# Fitting a nanobody to the helical face of YmgB/AriR

The surface this nanobody covers is mostly helical, with aliphatic and aromatic side chains lying among polar and charged ones. It belongs to the biofilm development protein YmgB/AriR from Cyanophyceae.

Target sequence: MRTSPNQSNLTISQIVERIVSSGKLARREHLMLTSAILSDDKISEEERYQINRVFDYLQTGRLKFVD

Starting nanobody: EVQLVESGGGLVQPGGSLRLSCAASGRDPDFIFMAWYRQAPGKGRELVAGIIFNSLKFYADSVKGRFTISRDNAKNTLYLQMNSLRPEDTAVYYCVALDRYPPSGSSGGGYLEVYWGQGTLVTVSS

The predicted pose of the binder on its target:
């Protein structure tokens, strides 16, 4: 098996889908998403929608915040 | 309209303490995240401490054990207690709040709003 060592270039959509699929939001993932939303000029409408989806799911109990 | 106003900055000697306040005014928001960021001269803005849902707290490694974030919901005020201050803590400290509305919205109906304060200067110097 040959694997690339580069796994740090996940898009916001990829990160959100992983979170939604697992039902769990890690502290590192939360920090990553909040840092993205707090950046003034780097976030698209689609990215904003995906981040809002994570917070909506967390608030409605569809996700569990984990350490 | 939500406004964030920071206060409590100033000049302090190394080893000293300061308590920053961030008063939120405007509509009665249910902030999902509030935080303190800081920006030292010539550097980017960095996270110092954050609080999620009024309970879960995060700290940058450089401030753990020295700084404490808290929120007083009755006064709608975010605090940062800064102890054992070092010259490298010198920066403009900004309060930020993230509001999500509505919490029960099916996708597409909700939105995120970001509010930044104007900042308060902290100088740690002899």
């Amino acid at each position: 098996m040959r694997t690339s060592p580069n796994q740090s270039n996940l898009t916001i959509s990829q990160i959100v889908e992983r979170i939604v699929s697992s039902g769990k939001l890690a502290r590192r993932e939360h920090l990553m998403l909040t840092s993205a939303i707090l950046s003034d000029d780097k976030i698209s409408e689609e990215e904003r929608y995906q981040i809002n989806r994570v917070f909506d799911y967390l608030q409605t109990g569809r996700l569990k915040f984990v350490d | 309209e939500v406004q964030l106003v920071e206060s409590g900055g100033g000049l302090v000697q190394p080893g000293g303490s300061l308590r920053l306040s961030c008063a939120a005014s405007g509509r009665d928001p249910d902030f999902i995240f509030m935080a303190w960021y800081r920006q030292a001269p010539g550097k980017g803005r960095e996270l110092v401490a954050g609080i999620i849902f009024n309970s879960l707290k995060f700290y940058a490694d450089s401030v753990k054990g020295r700084f404490t974030i808290s929120r007083d919901n009755a006064k709608n005020t975010l605090y940062l207690q800064m102890n054992s201050l070092r010259p490298e803590d010198t920066a403009v400290y900004y309060c930020v709040a993230l509001d999500r509305y509505p919490p029960s919205g099916s996708s597409g109906g909700g939105y995120l709003e970001v509010y930044w304060g104007q900042g308060t200067l902290v100088t740690v110097s002899s």

Nothing here comes from an assay: structures and binding effects are all model predictions. Numbering is sequential along each chain and follows no antibody scheme. Replacements are always in the binder, and each mutant is compared with the reference, the best design so far.

## Mutant 1

P to L at position 103 alters CDR3, whose contacts are unknown because the starting design has no reliable pose. The replacement may leave the binder about as potent as the reference. The leucine finds no lasting contact and is not kept.

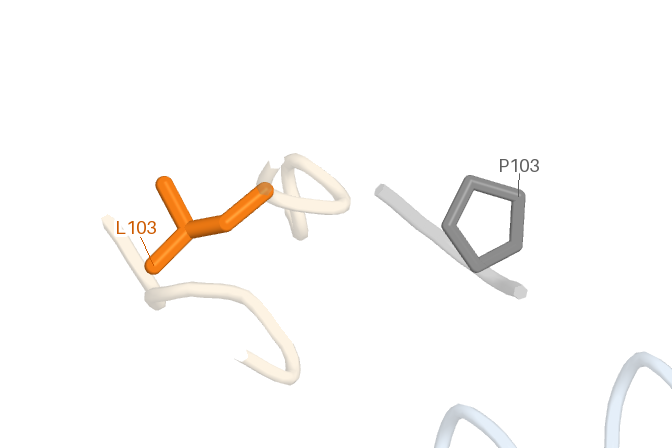
P to L at 103, old binder overlaid on the new pose, with the old side chain gray, the new one orange and no target residue (otherwise blue) in range. Throughout, dashed lines are the polar contacts of just the one model drawn; a bond that most other predictions lack is treated as absent in the text.

## Mutant 2

L to T at position 56, in CDR2, again has no earlier contacts to go on. It is likely neutral for binding. The pose remains uncertain and the reference stays.

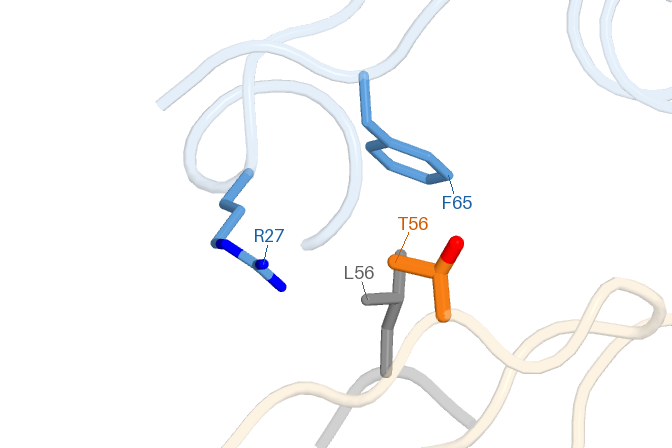
L to T at 56, with target R27 and F65.

## Mutant 3

R to Y at position 100, P to L at 103 and L to A at 112 change the still unplaced CDR3. Predicted binding ranks above the reference, so all three carry forward.

A pose emerges: binder Y100 lies against target N52, F55 and D56 and hydrogen-bonds to that aspartate. Binder A112 grazes target I37 and N52, while binder L103 has no steady partner. Tyrosine plausibly suits this mixed patch by offering both a ring and a hydroxyl, though its effect is not isolated.

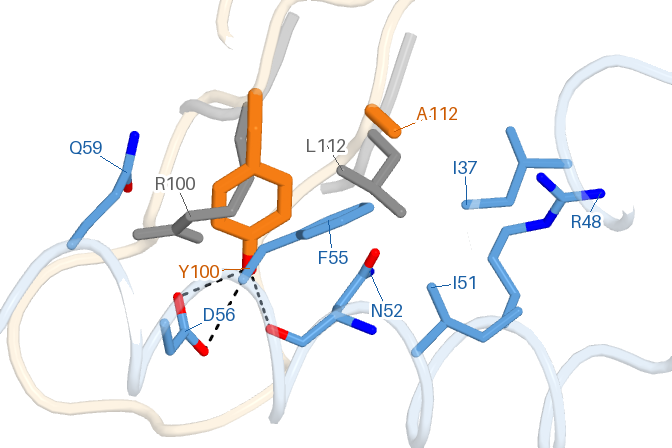
R to Y at 100 and L to A at 112, with target I37, N52, F55 and D56.

## Mutant 4

This mutant combines L to I at position 56, S to E at 107 and Y to G at 111. The leucine rests on target R27 and F65; in CDR3, the serine backbone bonds to target Y49 and the tyrosine brushes target N52. Predicted binding worsens.

Isoleucine keeps both partners, but glutamate finds none, and binder F33 and V96 leave target L38. The loop may have shifted.

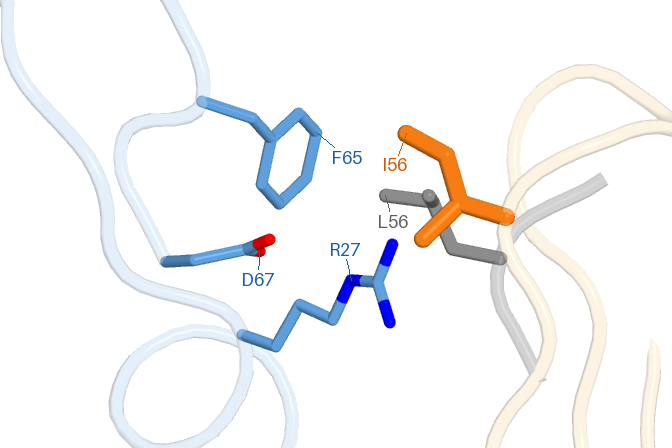
L to I at 56, with target R27 and F65.

## Mutant 5

L to I at position 56 now accompanies G to S at 108, a CDR3 glycine whose backbone bonds to target D56. Next to the reference, this variant is predicted to bind worse.

Position 56 keeps its contacts, while serine loses the bond and only skims target Y49. The loop may need a backbone shape that glycine adopts more easily.

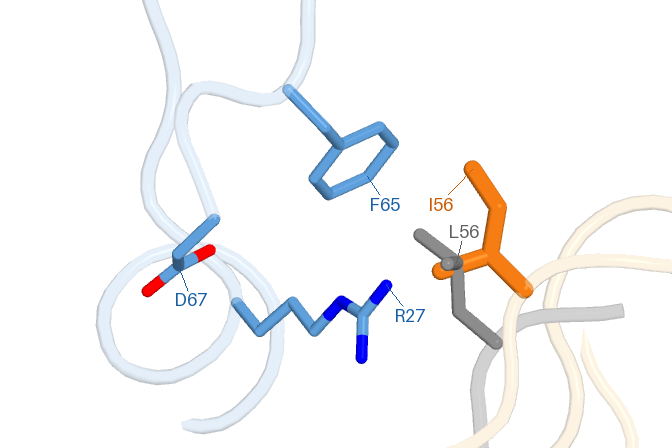
L to I at 56, with target R27, F65 and D67.

## Mutant 6

I to F at position 52 and L to V at 56, in CDR2, join P to H at 102. The isoleucine contacts target H30 and F65, the leucine target R27 and F65, and the proline grazes target D56 and Q59. The result is a weaker predicted hit than the reference.

Phenylalanine adds target L58, valine keeps its partners, and histidine hydrogen-bonds to target D56 and Q59. These contacts do not explain the decline.

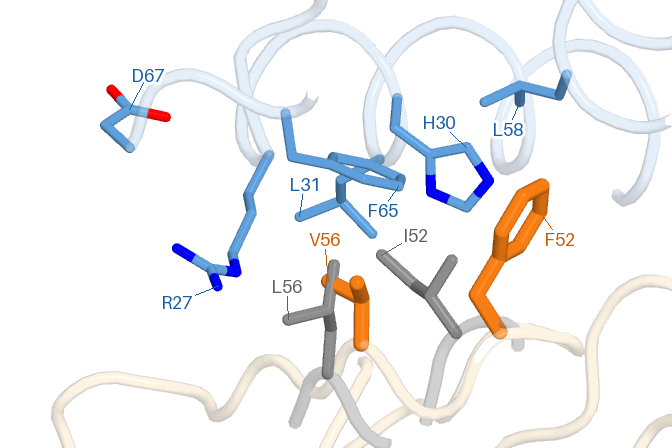
I to F at 52 and L to V at 56, with target R27, H30, L58 and F65.

## Mutant 7

G to F at position 108 and G to Q at 109 replace the glycine bonded to target D56 and its neighbour, which brushes target Y49 and D56. The pair may make the binder less potent. No reliable pose remains, perhaps because the loop cannot accommodate the bulk.

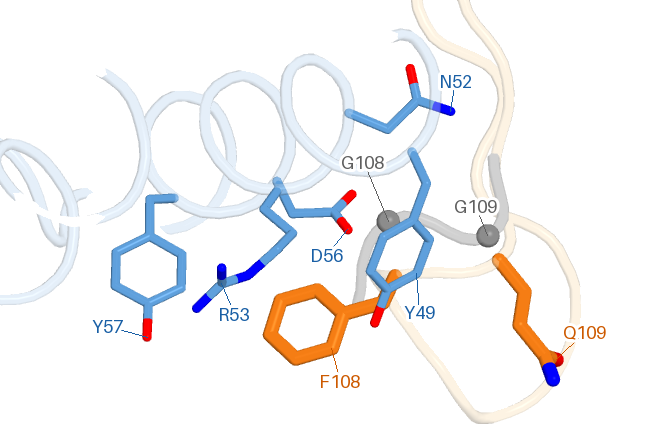
G to F at 108 and G to Q at 109, with target Y49, N52 and D56.

## Mutant 8

L to M at position 56, G to N at 109 and V to L at 114 change residues touching target R27/F65, Y49/D56 and L38, respectively. Together they are likely detrimental to binding. The pose becomes uncertain, leaving no contacts to assign blame by.

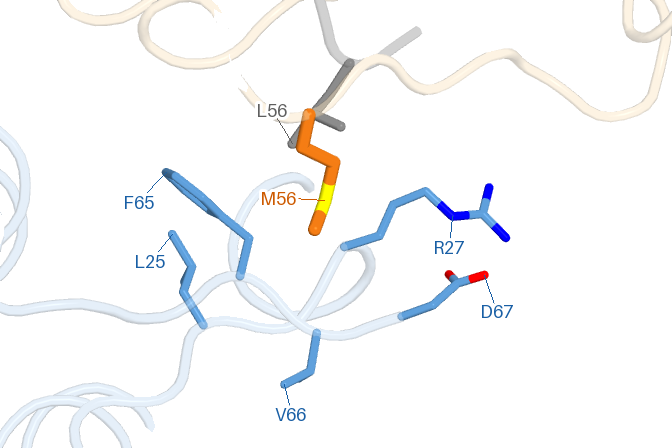
L to M at 56, with target R27 and F65.

## Mutant 9

V to I at position 96 and S to N at 106 alter a CDR3 valine resting on target L38 and a serine grazing target D56. The prediction places this mutant below the reference.

Asparagine bonds to target Y49, but binder I96 and F33 lose target L38, and binder Y100 loses its bond to target D56. The larger side chain at 96 may fit poorly.

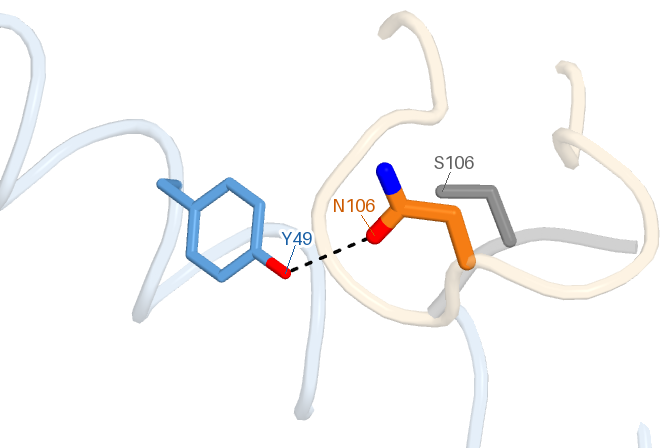
S to N at 106, with target Y49.

## Mutant 10

S to N at position 107 changes the residue whose backbone bonds to target Y49. Predicted binding holds, and the reference stays. The bond survives, presumably because it does not use the side chain.

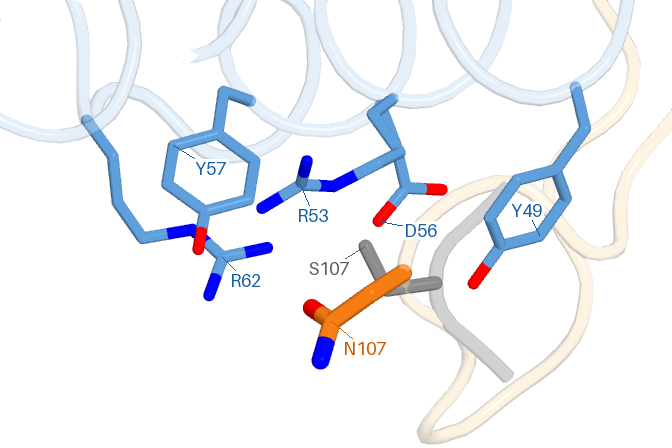
S to N at 107, with target Y49, R53 and Y57.

## Mutant 11

F to A at position 33, in CDR1, comes with L to I at 56 and F to E at 58. Binder F33 covers target H30, L31 and L38, binder F58 also meets target L31, and the leucine sits on target R27 and F65. Next to the reference, the variant is predicted to bind far worse.

No dependable pose remains. Removing two rings and putting a charge beside a leucine probably undermines hydrophobic packing.

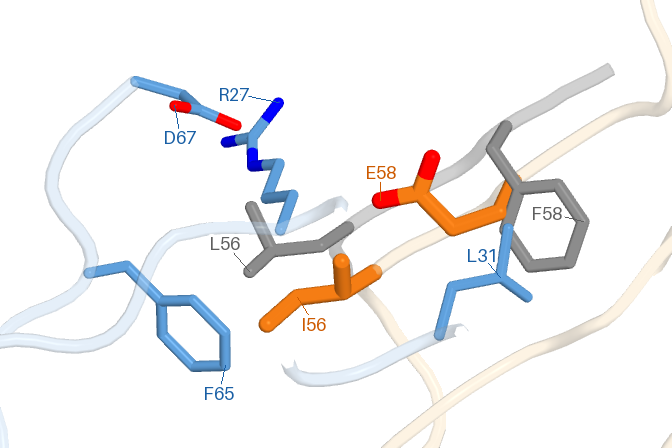
L to I at 56 and F to E at 58, with target R27, L31 and F65.

## Mutant 12

F to V at position 53, in CDR2, pairs with P to Y at 102. The phenylalanine lies on target L58 and F65, and the proline brushes target D56 and Q59. This is a comparable predicted hit, so it is not kept.

Valine loses contact, tyrosine bonds to target D56, and binder S107 and G108 lose their backbone bonds. Gains and losses may cancel.

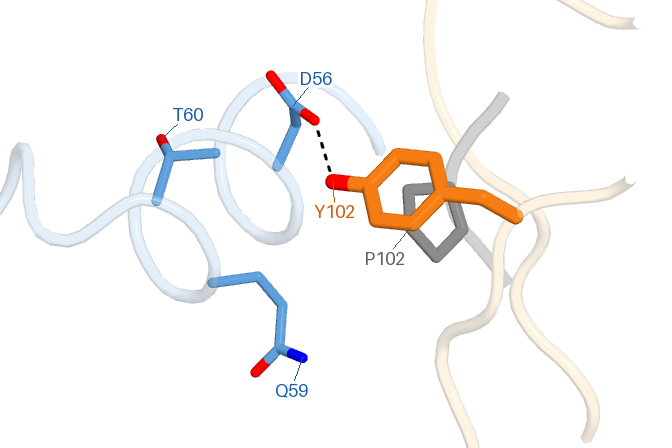
P to Y at 102, with target D56, Q59 and T60.

## Mutant 13

I to Y at position 32, a CDR1 residue against target F55, accompanies L to I at 56. They may leave potency about equal, and the reference stands.

Position 56 keeps its partners, while tyrosine adds target L58 and hydrogen-bonds to target H30. Binder Y100 and G108 lose their bonds to target D56, possibly offsetting that gain.

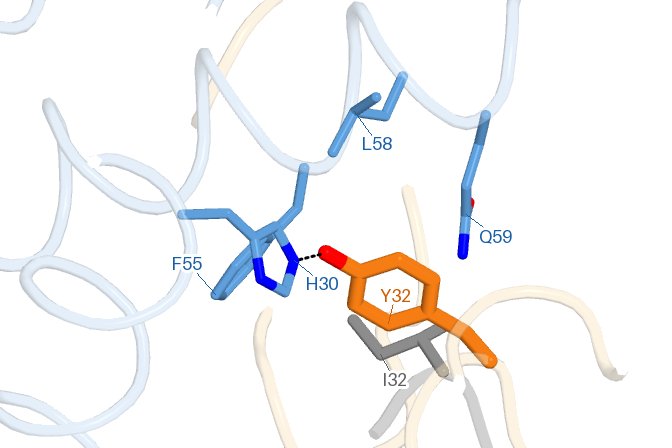
I to Y at 32, with target H30, F55 and L58.

## Mutant 14

F to L at position 53 alone replaces the ring on target L58 and F65. It is likely beneficial for binding and enters the reference.

Leucine retains only target L58. It may fit more comfortably than phenylalanine while reaching further than valine, but contacts alone do not explain the gain.

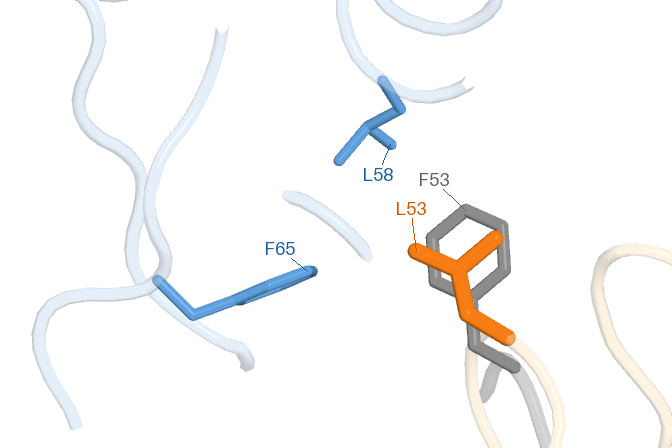
F to L at 53, with target L58 and F65.

## Mutant 15

L to I at position 56 joins S to Y at 107 and G to R at 110, whose backbones bond to target Y49 and N52, respectively. Computed binding falls far below the reference.

Both CDR3 positions lose contact, isoleucine keeps only target F65, and binder Y100 loses its bond to target D56. The large side chains probably rearrange the loop.

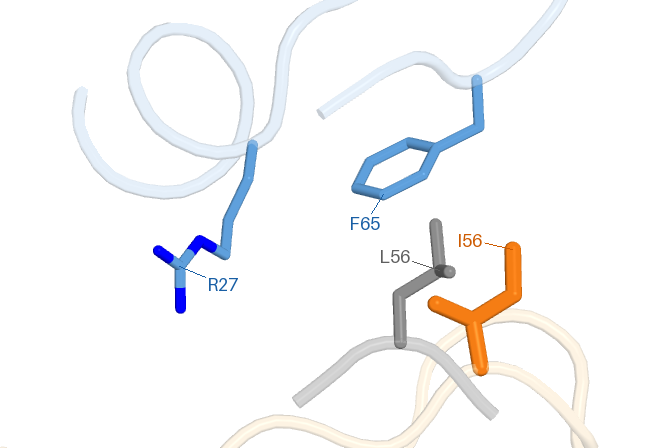
L to I at 56, with target R27 and F65.

## Mutant 16

P to W at position 102, S to G at 106 and G to A at 108 all surround target D56, which the first two graze and the glycine hydrogen-bonds. Predicted binding worsens sharply.

Tryptophan settles on target D56, Q59 and T60, but positions 106 and 108 disengage and binder S107 loses its bond to target Y49. Losing glycine 108 is again a suspect.

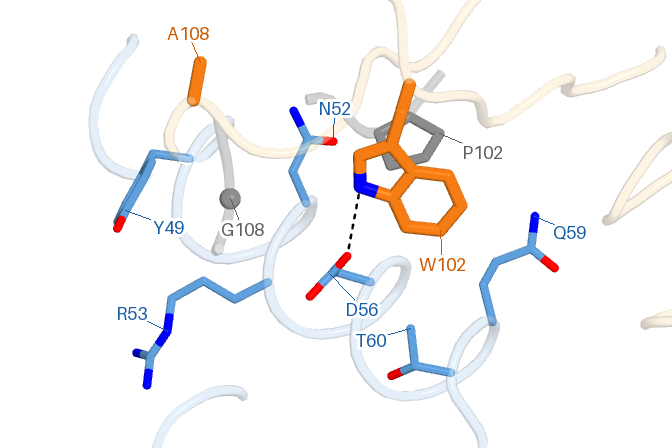
P to W at 102 and G to A at 108, with target D56, Q59 and T60.

## Mutant 17

K to G at position 57 and V to N at 96 change a CDR2 lysine, backbone-bonded to target R27, and the valine on target L38. Against the reference, this variant is expected to bind far worse.

Neither new residue holds a contact, and binder L56 loses its packing. Polar asparagine probably suits a leucine partner poorly, and glycine may loosen CDR2.

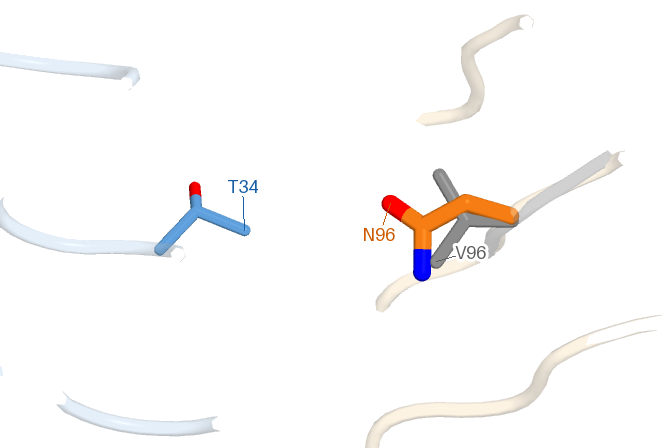
V to N at 96, old binder overlaid on the new pose, with target T34.

## Mutant 18

L to I at position 98 and V to G at 114 alter CDR3 residues resting on target F55 and L38, respectively. The binder is a stronger predicted hit and becomes the reference.

Isoleucine spans target T34, I37, L38 and F55, while glycine makes only light contact. Binder A112 gains target F55, and framework W116 bonds to the backbone of target L38, though CDR2 loses some contacts. Trimming 114 may let its neighbours sit closer.

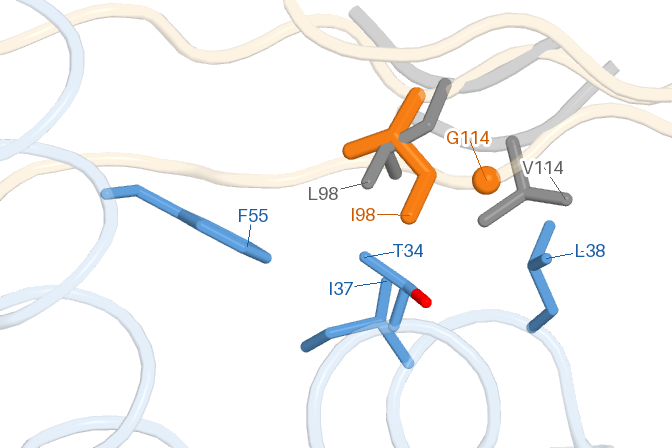
L to I at 98 and V to G at 114, with target T34, I37, L38 and F55.

## Mutant 19

Y to R at position 101 comes with S to E at 107. The tyrosine has no steady partner, and the serine now only brushes target N52, R53, D56 and Y57. The pair may make the binder more potent, and both are kept.

Arginine makes no lasting contact. Glutamate forms a salt bridge with target R53, leans on target Y57 and bonds through its backbone to target Y49. Charge pairing is the likely gain, though it is not isolated. The same glutamate finds no partner in mutant 4, so its surroundings seem to matter.

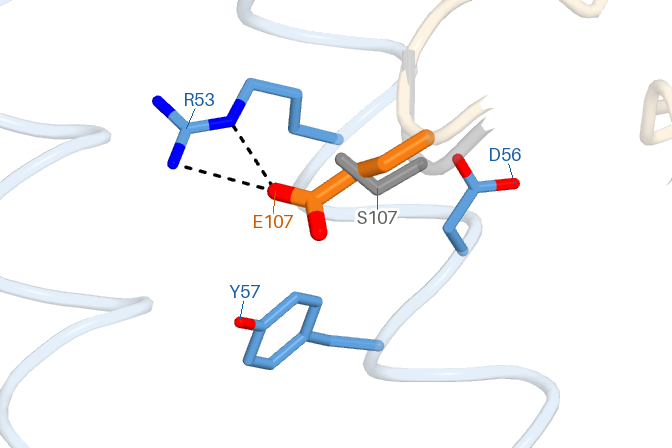
S to E at 107, with target R53, D56 and Y57.

## What this target wants

Mutant 19 is the best design overall, with a confidently modelled interface and far better predicted binding than the start.

Final sequence: EVQLVESGGGLVQPGGSLRLSCAASGRDPDFIFMAWYRQAPGKGRELVAGIILNSLKFYADSVKGRFTISRDNAKNTLYLQMNSLRPEDTAVYYCVAIDYRPLSGSEGGGYAEGYWGQGTLVTVSS

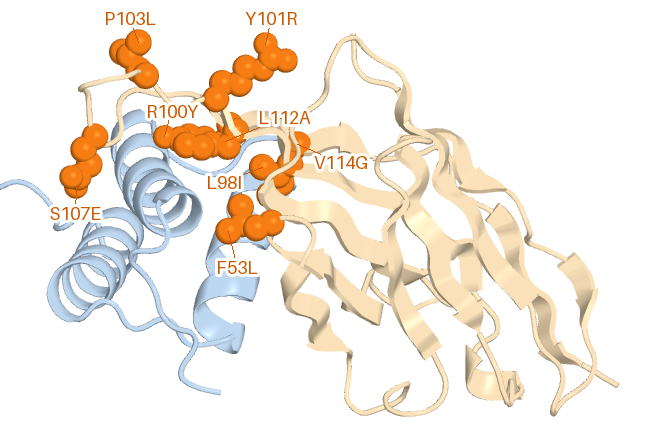
The final complex, target pale blue and binder pale orange, with side chains that differ from the start as orange spheres.

The predictions favor hydrophobic cover for target I37, L38 and F55, supplied by binder V96, I98, A112 and W116, with a small residue at 114. Binder I32, F33, I52, L53, L56 and F58 extend that cover toward target R27, H30, L58 and F65. On the polar side, they favor tyrosine at 100 against target N52 and D56, glutamate at 107 opposite target R53, and glycines at 108 and 110 for backbone hydrogen bonds.

They disfavor combinations that add side chains at 108 to 110, replace valine 96, or strip the rings from 33 and 58. Extra contacts from a large residue at 102 bring no predicted gain in any combination tried.